Reading side-chain edits in a minibinder for an actinomycete cyclase

The target is a cyclase from Actinomycetes: MRRGSAVGSAGTSAGTSGAGSRTGSRTVIVARIAPGAEPDVARVFAESDRTDLPQQLGVTERSLYSLGDAYVHLVEFDRSAEEAMAVAVGLPGFRDVSAQLQPHISPYLATWRSPADAQARCFYTYRPGSGPEVLA

The starting design is a 92-residue minibinder: MASPYWLFFALIKATIRMLARNARRRNTPASRREVRHLYRNFMRNIRKHVDEGLPGTTEEKLELADVMYEQFRPFVDTVPREVADLKRRIRR

Co-folded model of the target and the binder:
Amino acid sequence: MRRGSAVGSAGTSAGTSGAGSRTGSRTVIVARIAPGAEPDVARVFAESDRTDLPQQLGVTERSLYSLGDAYVHLVEFDRSAEEAMAVAVGLPGFRDVSAQLQPHISPYLATWRSPADAQARCFYTYRPGSGPEVLA
Amino acid sequence: MASPYWLFFALIKATIRMLARNARRRNTPASRREVRHLYRNFMRNIRKHVDEGLPGTTEEKLELADVMYEQFRPFVDTVPREVADLKRRIRR
Repeated sequence: MRRGSAVGSAGTSAGTSGAGSRTGSRTVIVARIAPGAEPDVARVFAESDRTDLPQQLGVTERSLYSLGDAYVHLVEFDRSAEEAMAVAVGLPGFRDVSAQLQPHISPYLATWRSPADAQARCFYTYRPGSGPEVLA
Repeated sequence: MASPYWLFFALIKATIRMLARNARRRNTPASRREVRHLYRNFMRNIRKHVDEGLPGTTEEKLELADVMYEQFRPFVDTVPREVADLKRRIRR
């Protein structure tokens, strides 16, 4: 039984793979990673992910990828990304991760005046139960 | 060089912009209630961040306050007063 059509969804809300749930979400972050920094970045997140921070934000999955100097961070939440981020802004642990990443991660786009430059825009998604969804 | 906290602020601002954009497109009573609820959470936690002296330059914090104003003022009538107060706290 499915509730809430994915066809009507907008923005970055891609939802989880759970049956009929619209509350889950995925965020994709793109940045530049310093040469050879993958182990250091992994250590930052491993240490953070052993604390209560993932539970406080509802993190259900985190994966980090690199390709050349490109860094891609996929995180999924059991709630909307907006709800997770509203909590995160007040958490020292979330702030501390950003500071610990500073030696390794930098803005990918040359012009940093756009806040959306690090968060990838989801413009298409597909789930077998919901079918294709083009997002504006 | 990017500040140590550029990603933190970029993600928060991007999320606020996305929230407001989605609410404008849906334009239902439920979506407007959701935006007002999340505004309360963002403001409470940003104020806590500022009051506790958490990191970020004055400029980064003021830019976040500007995004709060621009994106939330169509949904919450107290935004002008509350953002002005937040800016005063940031400048202390």

The site combines a helical stretch of the target, from Glu82 to Gln102, with nearby strand and loop residues. The binder's first helix lies across it, with Trp6 against target Pro107 and Phe8 and Ile12 against target Val89. Its second helix runs past target Glu83 and Ala86. Every structure and outcome here is computed, and none is measured. Each mutant is made from the running best, initially the starting design, and edits always refer to the binder.

Problem: Does Leu38Phe+Lys48Arg undermine what the running best does well?

Solution: Yes, predicted binding weakens. In the second helix, Leu38 rests against target Glu82 and Glu83, whereas Phe only grazes Glu82 and Ala86. Binder Phe42 and Asn45 also lose contact with target Ala86, suggesting that the ring displaces its neighbours. Arg48 gives up a faint contact with target Gly90 and may share the blame.

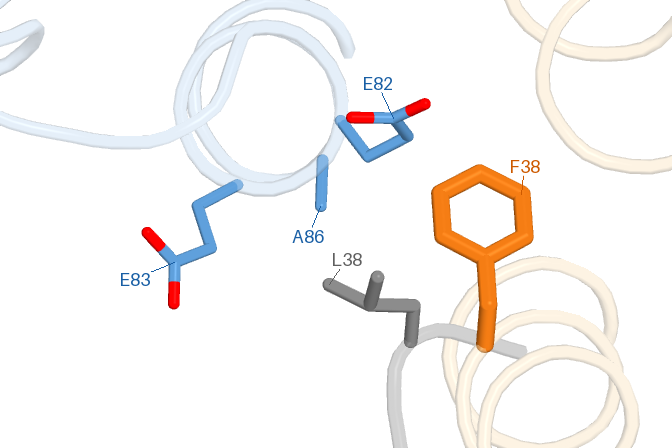
Leu38Phe is shown with the old side chain gray, the new one orange, and target Glu82, Glu83 and Ala86 blue. Here and below, any dashes link polar atoms that lie close in one sampled model; only those that persist from model to model count as bonds in the text.

Problem: Is Leu7Arg+Ile12Thr positive, negative or null for affinity?

Solution: Strongly negative, the prediction says. In the first helix, Leu7 lightly touches target Ile29 and Leu101, and Ile12 meets target Val89. The mutant cannot be placed reliably, so its contacts are unknown. Adding a charge and a hydroxyl beside these nonpolar residues is plausibly costly.

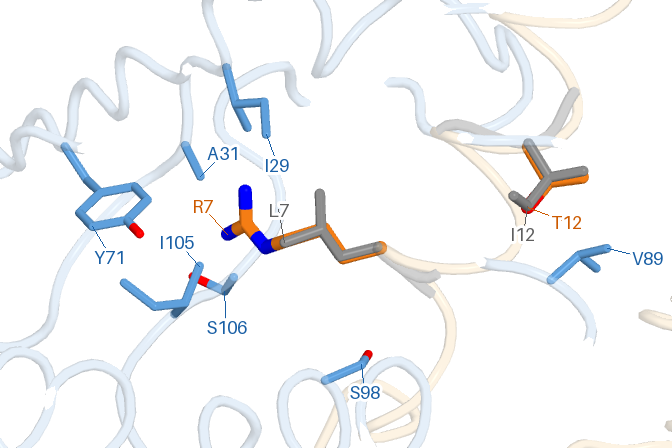
Leu7Arg+Ile12Thr is laid onto the earlier design's pose, near target Ile29, Val89 and Ser98.

Problem: Is Lys13Tyr+Ile46Tyr good or bad for binding?

Solution: Bad; predicted binding drops sharply. Both original residues barely reach the target, while Tyr13 lies against target Pro115 and Ala116, and Tyr46 against target Val89. However, the binder shifts, and its Asn45 stops packing against target Val89 and Gly90. The larger rings may gain local contact at the expense of overall fit.

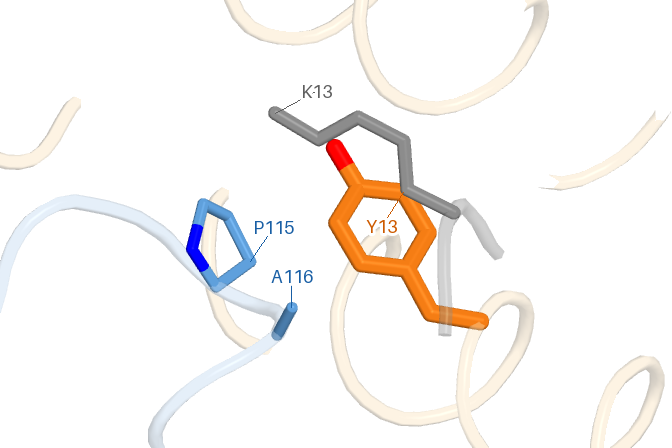
Lys13Tyr is shown with target Pro115 and Ala116.

Problem: With Trp6Val+Ile46Trp, would the binder hold the target more firmly?

Solution: No, it is predicted to hold far less firmly. Binder Trp6 spans target Ala31, Ile105, Ser106, Pro107 and Trp112, a surface that valine is probably too small to cover. Position 46 meanwhile gains bulk beside target Val89. No dependable pose emerges, and either edit could be responsible.

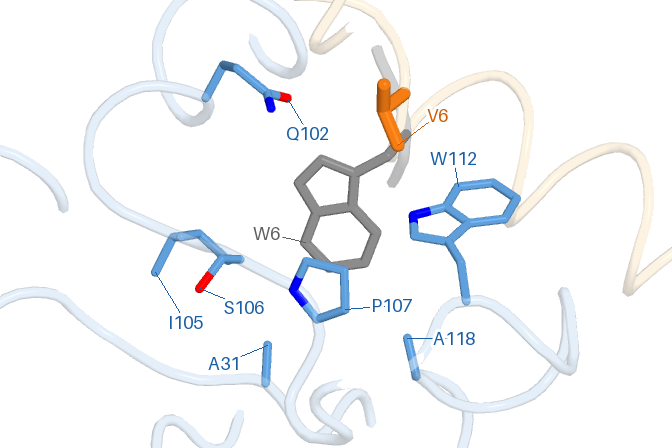
Trp6Val is shown among target Ala31, Ile105, Pro107 and Trp112.

Problem: What does Ile12Tyr do to affinity?

Solution: It greatly lowers predicted affinity. Binder Ile12 sits against target Val89, and this edit alone leaves the binder without a trustworthy placement. The spot seems to suit a compact nonpolar side chain, which also fits the earlier result with polar threonine.

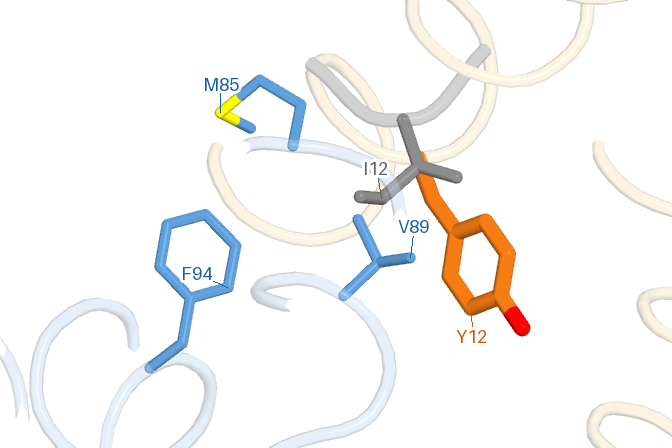
Ile12Tyr is shown with target Met85, Val89 and Phe94.

Problem: Does Ala2Phe undermine the running best's hold on the target?

Solution: No, it builds on it, with stronger predicted binding. In the binder's opening loop, Ala2 meets only target Pro107. Phe covers Ser106 as well, and its backbone hydrogen-bonds to target Gln102. Aromatic rings pack well against proline, which may help anchor this end. The mutant becomes the running best.

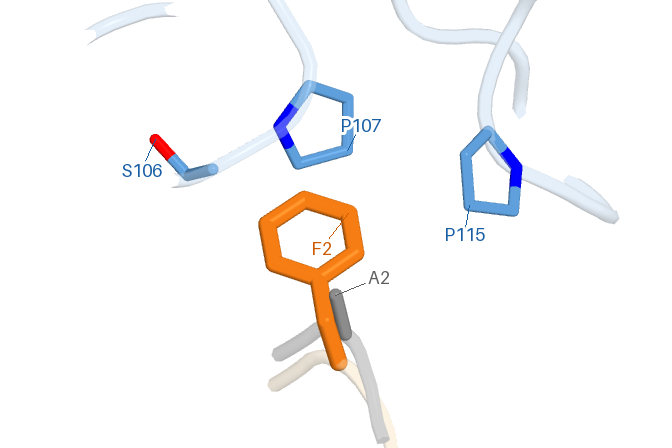
Ala2Phe is shown with target Ser106, Pro107 and Pro115.

Problem: How does Arg25Ile+His37Arg rate for affinity: positive, negative or null?

Solution: Positive, by the prediction. In the second helix, His37 has no stable partner, but the longer, positively charged arginine forms a salt bridge with target Glu83. Position 25 makes no lasting contact in either design, though binder Arg21 no longer sits close to target Arg121. Both changes in charge pairing may help, and neither edit is isolated. Both are carried forward.

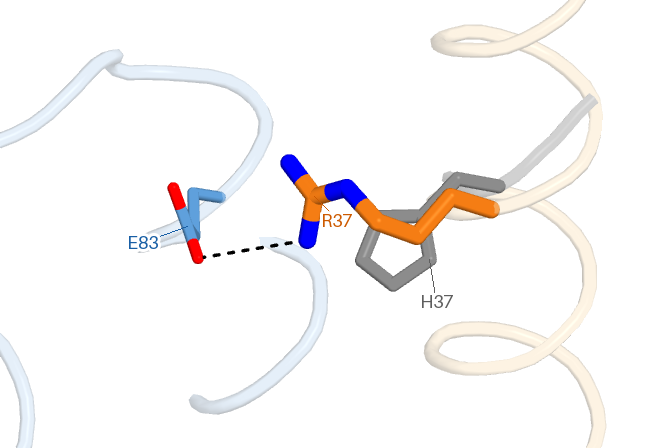
His37Arg is shown with target Glu83.

Problem: Is Phe8Glu a good or bad move for binding?

Solution: A bad one; modelled binding falls. Binder Phe8 nestles against target Val89, Phe94 and Arg95. Glutamate loses Val89 and forms no salt bridge with Arg95, so this patch appears to value nonpolar surface over an opposite charge.

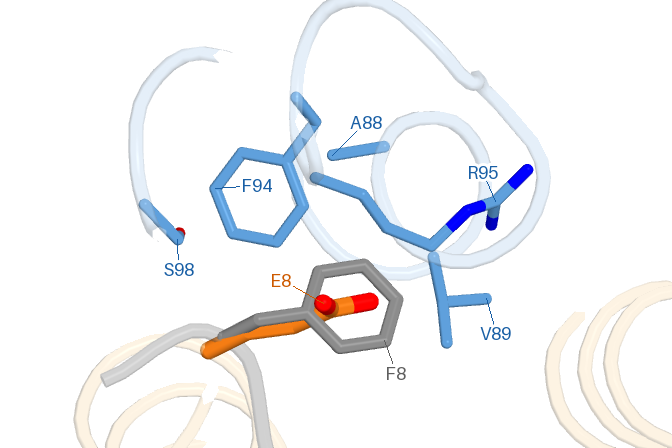
Phe8Glu is shown with target Val89, Phe94 and Arg95.

Problem: Would Arg17Lys+Leu19Phe give the binder a firmer hold?

Solution: No, a much weaker one is expected. Lys17 brushes target Asp117 where arginine has no steady partner, and Phe19 meets target Glu82 just as leucine does. These first-helix contacts do not explain so large a drop. Indirect effects may matter, since binder Ile12 loses packing with target Met85, and binder His49 with target Arg95.

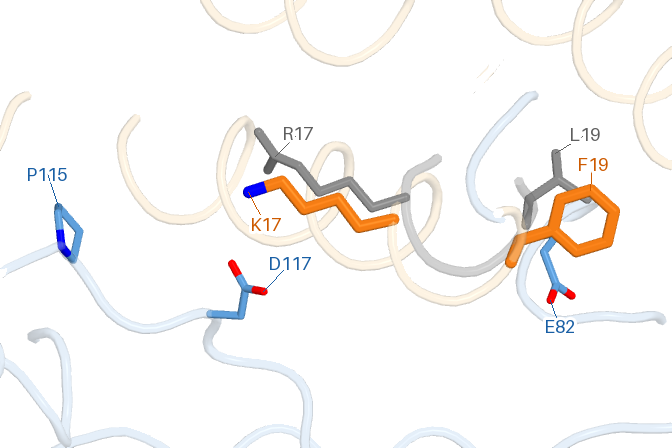
Arg17Lys+Leu19Phe is shown with target Glu82, Pro115 and Asp117.

Problem: How does Phe42Leu affect affinity?

Solution: It lowers computed affinity steeply. From the second helix, Phe42 covers target Met85 and Ala86, while leucine keeps only Ala86. Being hydrophobic is apparently not enough here, and the ring's reach toward Met85 probably matters.

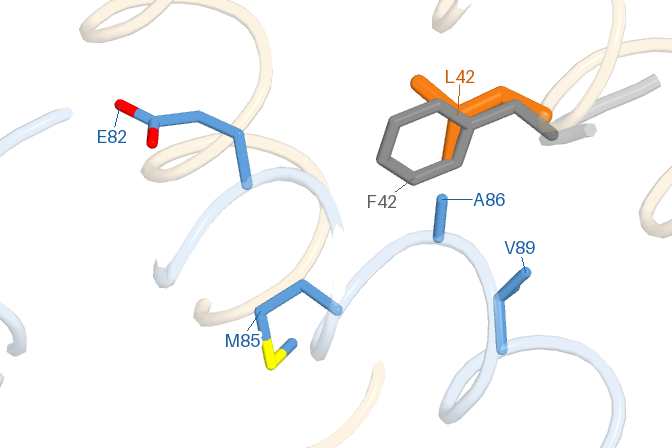
Phe42Leu is shown with target Glu82, Met85, Ala86 and Val89.

Problem: Does Trp6Phe+Arg21Glu undermine what the running best achieves?

Solution: Yes, it reduces predicted binding. The smaller ring at position 6 leaves target Ile105, Ser106 and Pro107 and merely skims Gln102. Glu21 loses the hydrogen bond that arginine donates to the backbone of target Ala136. Either loss, at opposite ends of the first helix, could account for the decline.

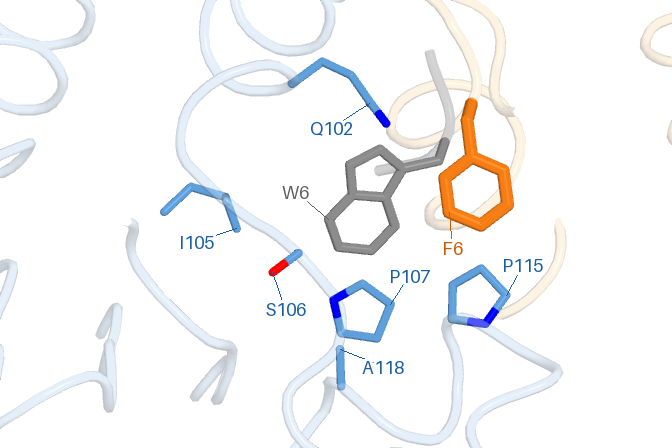
Trp6Phe is shown with target Gln102, Ile105, Ser106 and Pro107.

Problem: Should Phe2Trp+Leu38Phe be rated positive, negative or null for affinity?

Solution: Negative, and by a wide predicted margin. Trp2 stays on target Ser106 and Pro107 but loses the backbone hydrogen bond to Gln102. The binder shifts, its Arg37 parts from target Glu83, and its Phe42 leaves target Met85 and Ala86. Both mutants containing Phe38 lose that packing, which casts suspicion on bulk there without proving it responsible.

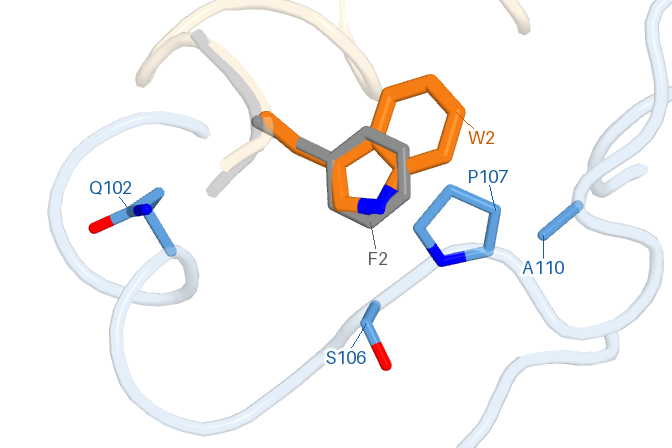
Phe2Trp is shown with target Gln102, Ser106, Pro107 and Ala110.

Problem: Is Thr15Trp good or bad news for binding?

Solution: Bad news; expected binding falls a long way. Midway along the first helix, Thr15 fits against target Glu82 and Met85, and tryptophan retains only Met85. A new salt bridge from binder Arg17 to target Asp117 does not compensate. There is probably too little room for the large ring.

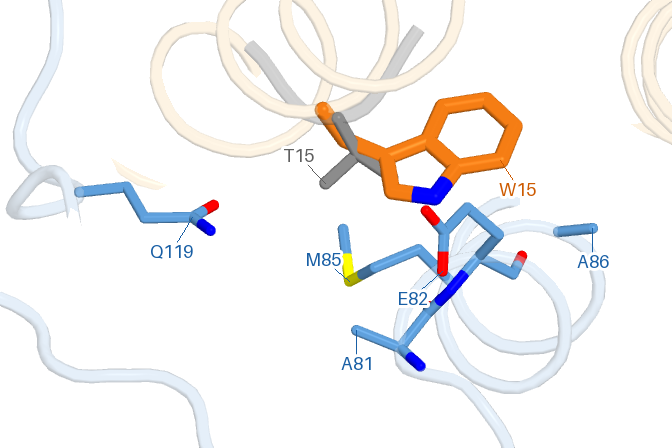
Thr15Trp is shown with target Glu82, Met85 and Gln119.

Problem: Given Thr15Ala+His49Ala, would the binder grip more firmly?

Solution: Yes, more firmly in the prediction. Ala15 keeps target Met85 while releasing Glu82. Ala49, in the second helix, gives up histidine's hydrogen bonds to target Val89 and Arg95, and binder Pro4 gains contact with target Gln102. The contacts do not readily explain the gain, though smaller side chains might let the helices settle better. Both edits join the running best.

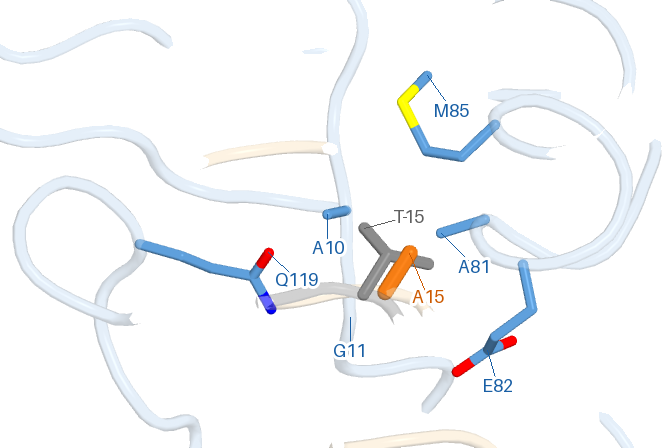
Thr15Ala is shown with target Glu82, Met85 and Gln119.

Problem: What does Arg17Pro+Phe42Met do to affinity?

Solution: It lowers modelled affinity. Met42 touches target Ala86 and Val89 but, like leucine, misses Met85. Position 17 has no steady contact before or after, yet proline lacks a backbone hydrogen-bond donor and may distort the first helix. The two effects cannot be separated.

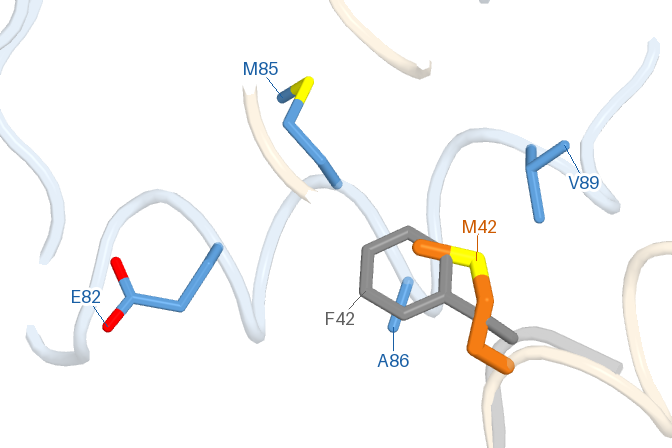
Phe42Met is shown with target Glu82, Met85, Ala86 and Val89.

Problem: Does Leu19Ala+Glu34Arg undermine the running best?

Solution: No, it keeps pace in predicted binding. Ala19 still meets target Glu82. In the second helix, Arg34 replaces a negative charge close to target Glu83 and hydrogen-bonds to target Ser80. This looks favorable, and the contacts leave the lack of gain unexplained. Neither edit is kept.

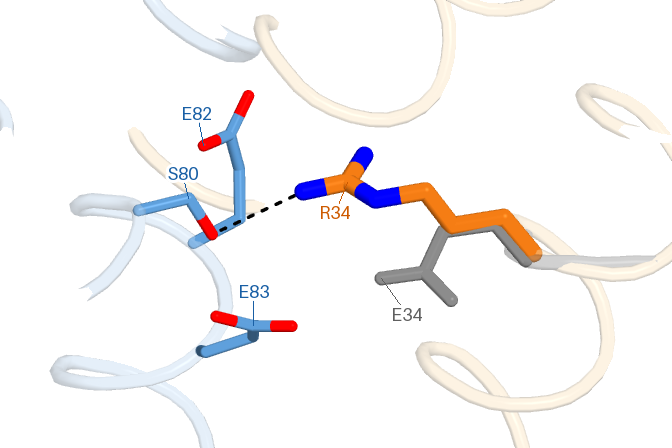
Glu34Arg is shown with target Ser80, Glu82 and Glu83.

The overall best carries Ala2Phe+Thr15Ala+Arg25Ile+His37Arg+His49Ala. Its interface is confidently modelled, and it is predicted to bind far better than the start.

Its sequence is: MFSPYWLFFALIKAAIRMLARNARIRNTPASRREVRRLYRNFMRNIRKAVDEGLPGTTEEKLELADVMYEQFRPFVDTVPREVADLKRRIRR

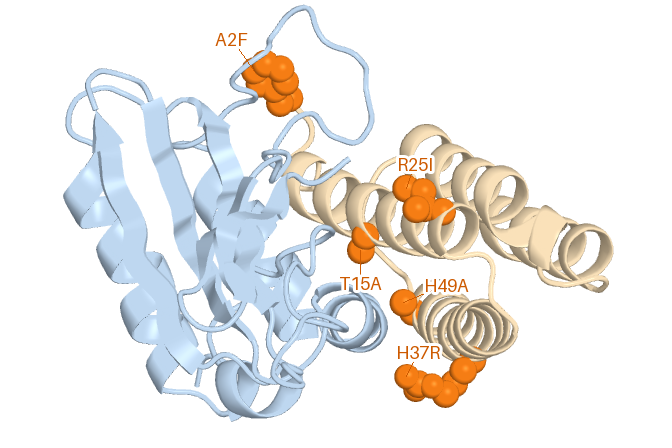
The whole final complex is shown with the target pale blue, the binder pale orange and the side chains that differ from the start as orange spheres.

The predictions favor a binder with aromatic anchors: Phe2 and Trp6 on the target loop around Pro107, Phe8 against target Val89, Phe94 and Arg95, and Phe42 over target Met85 and Ala86. Between them they favor more compact side chains, namely Ile12, Ala15, Leu38 and Ile46. At the edges, they favor Arg37 opposite target Glu83 and Arg21 reaching the backbone of target Ala136. The evidence is most direct at binder positions 2, 8, 12, 15 and 42, each of which is edited alone in one mutant, although alanine at 15 appears only together with His49Ala.

The predictions disfavor smaller side chains at binder positions 6 and 42, charge at 8 and possibly 7, and large rings at 12 and 15, and probably at 38 and 46. On this target, a new contact is not expected to pay if it dislodges the packing around it.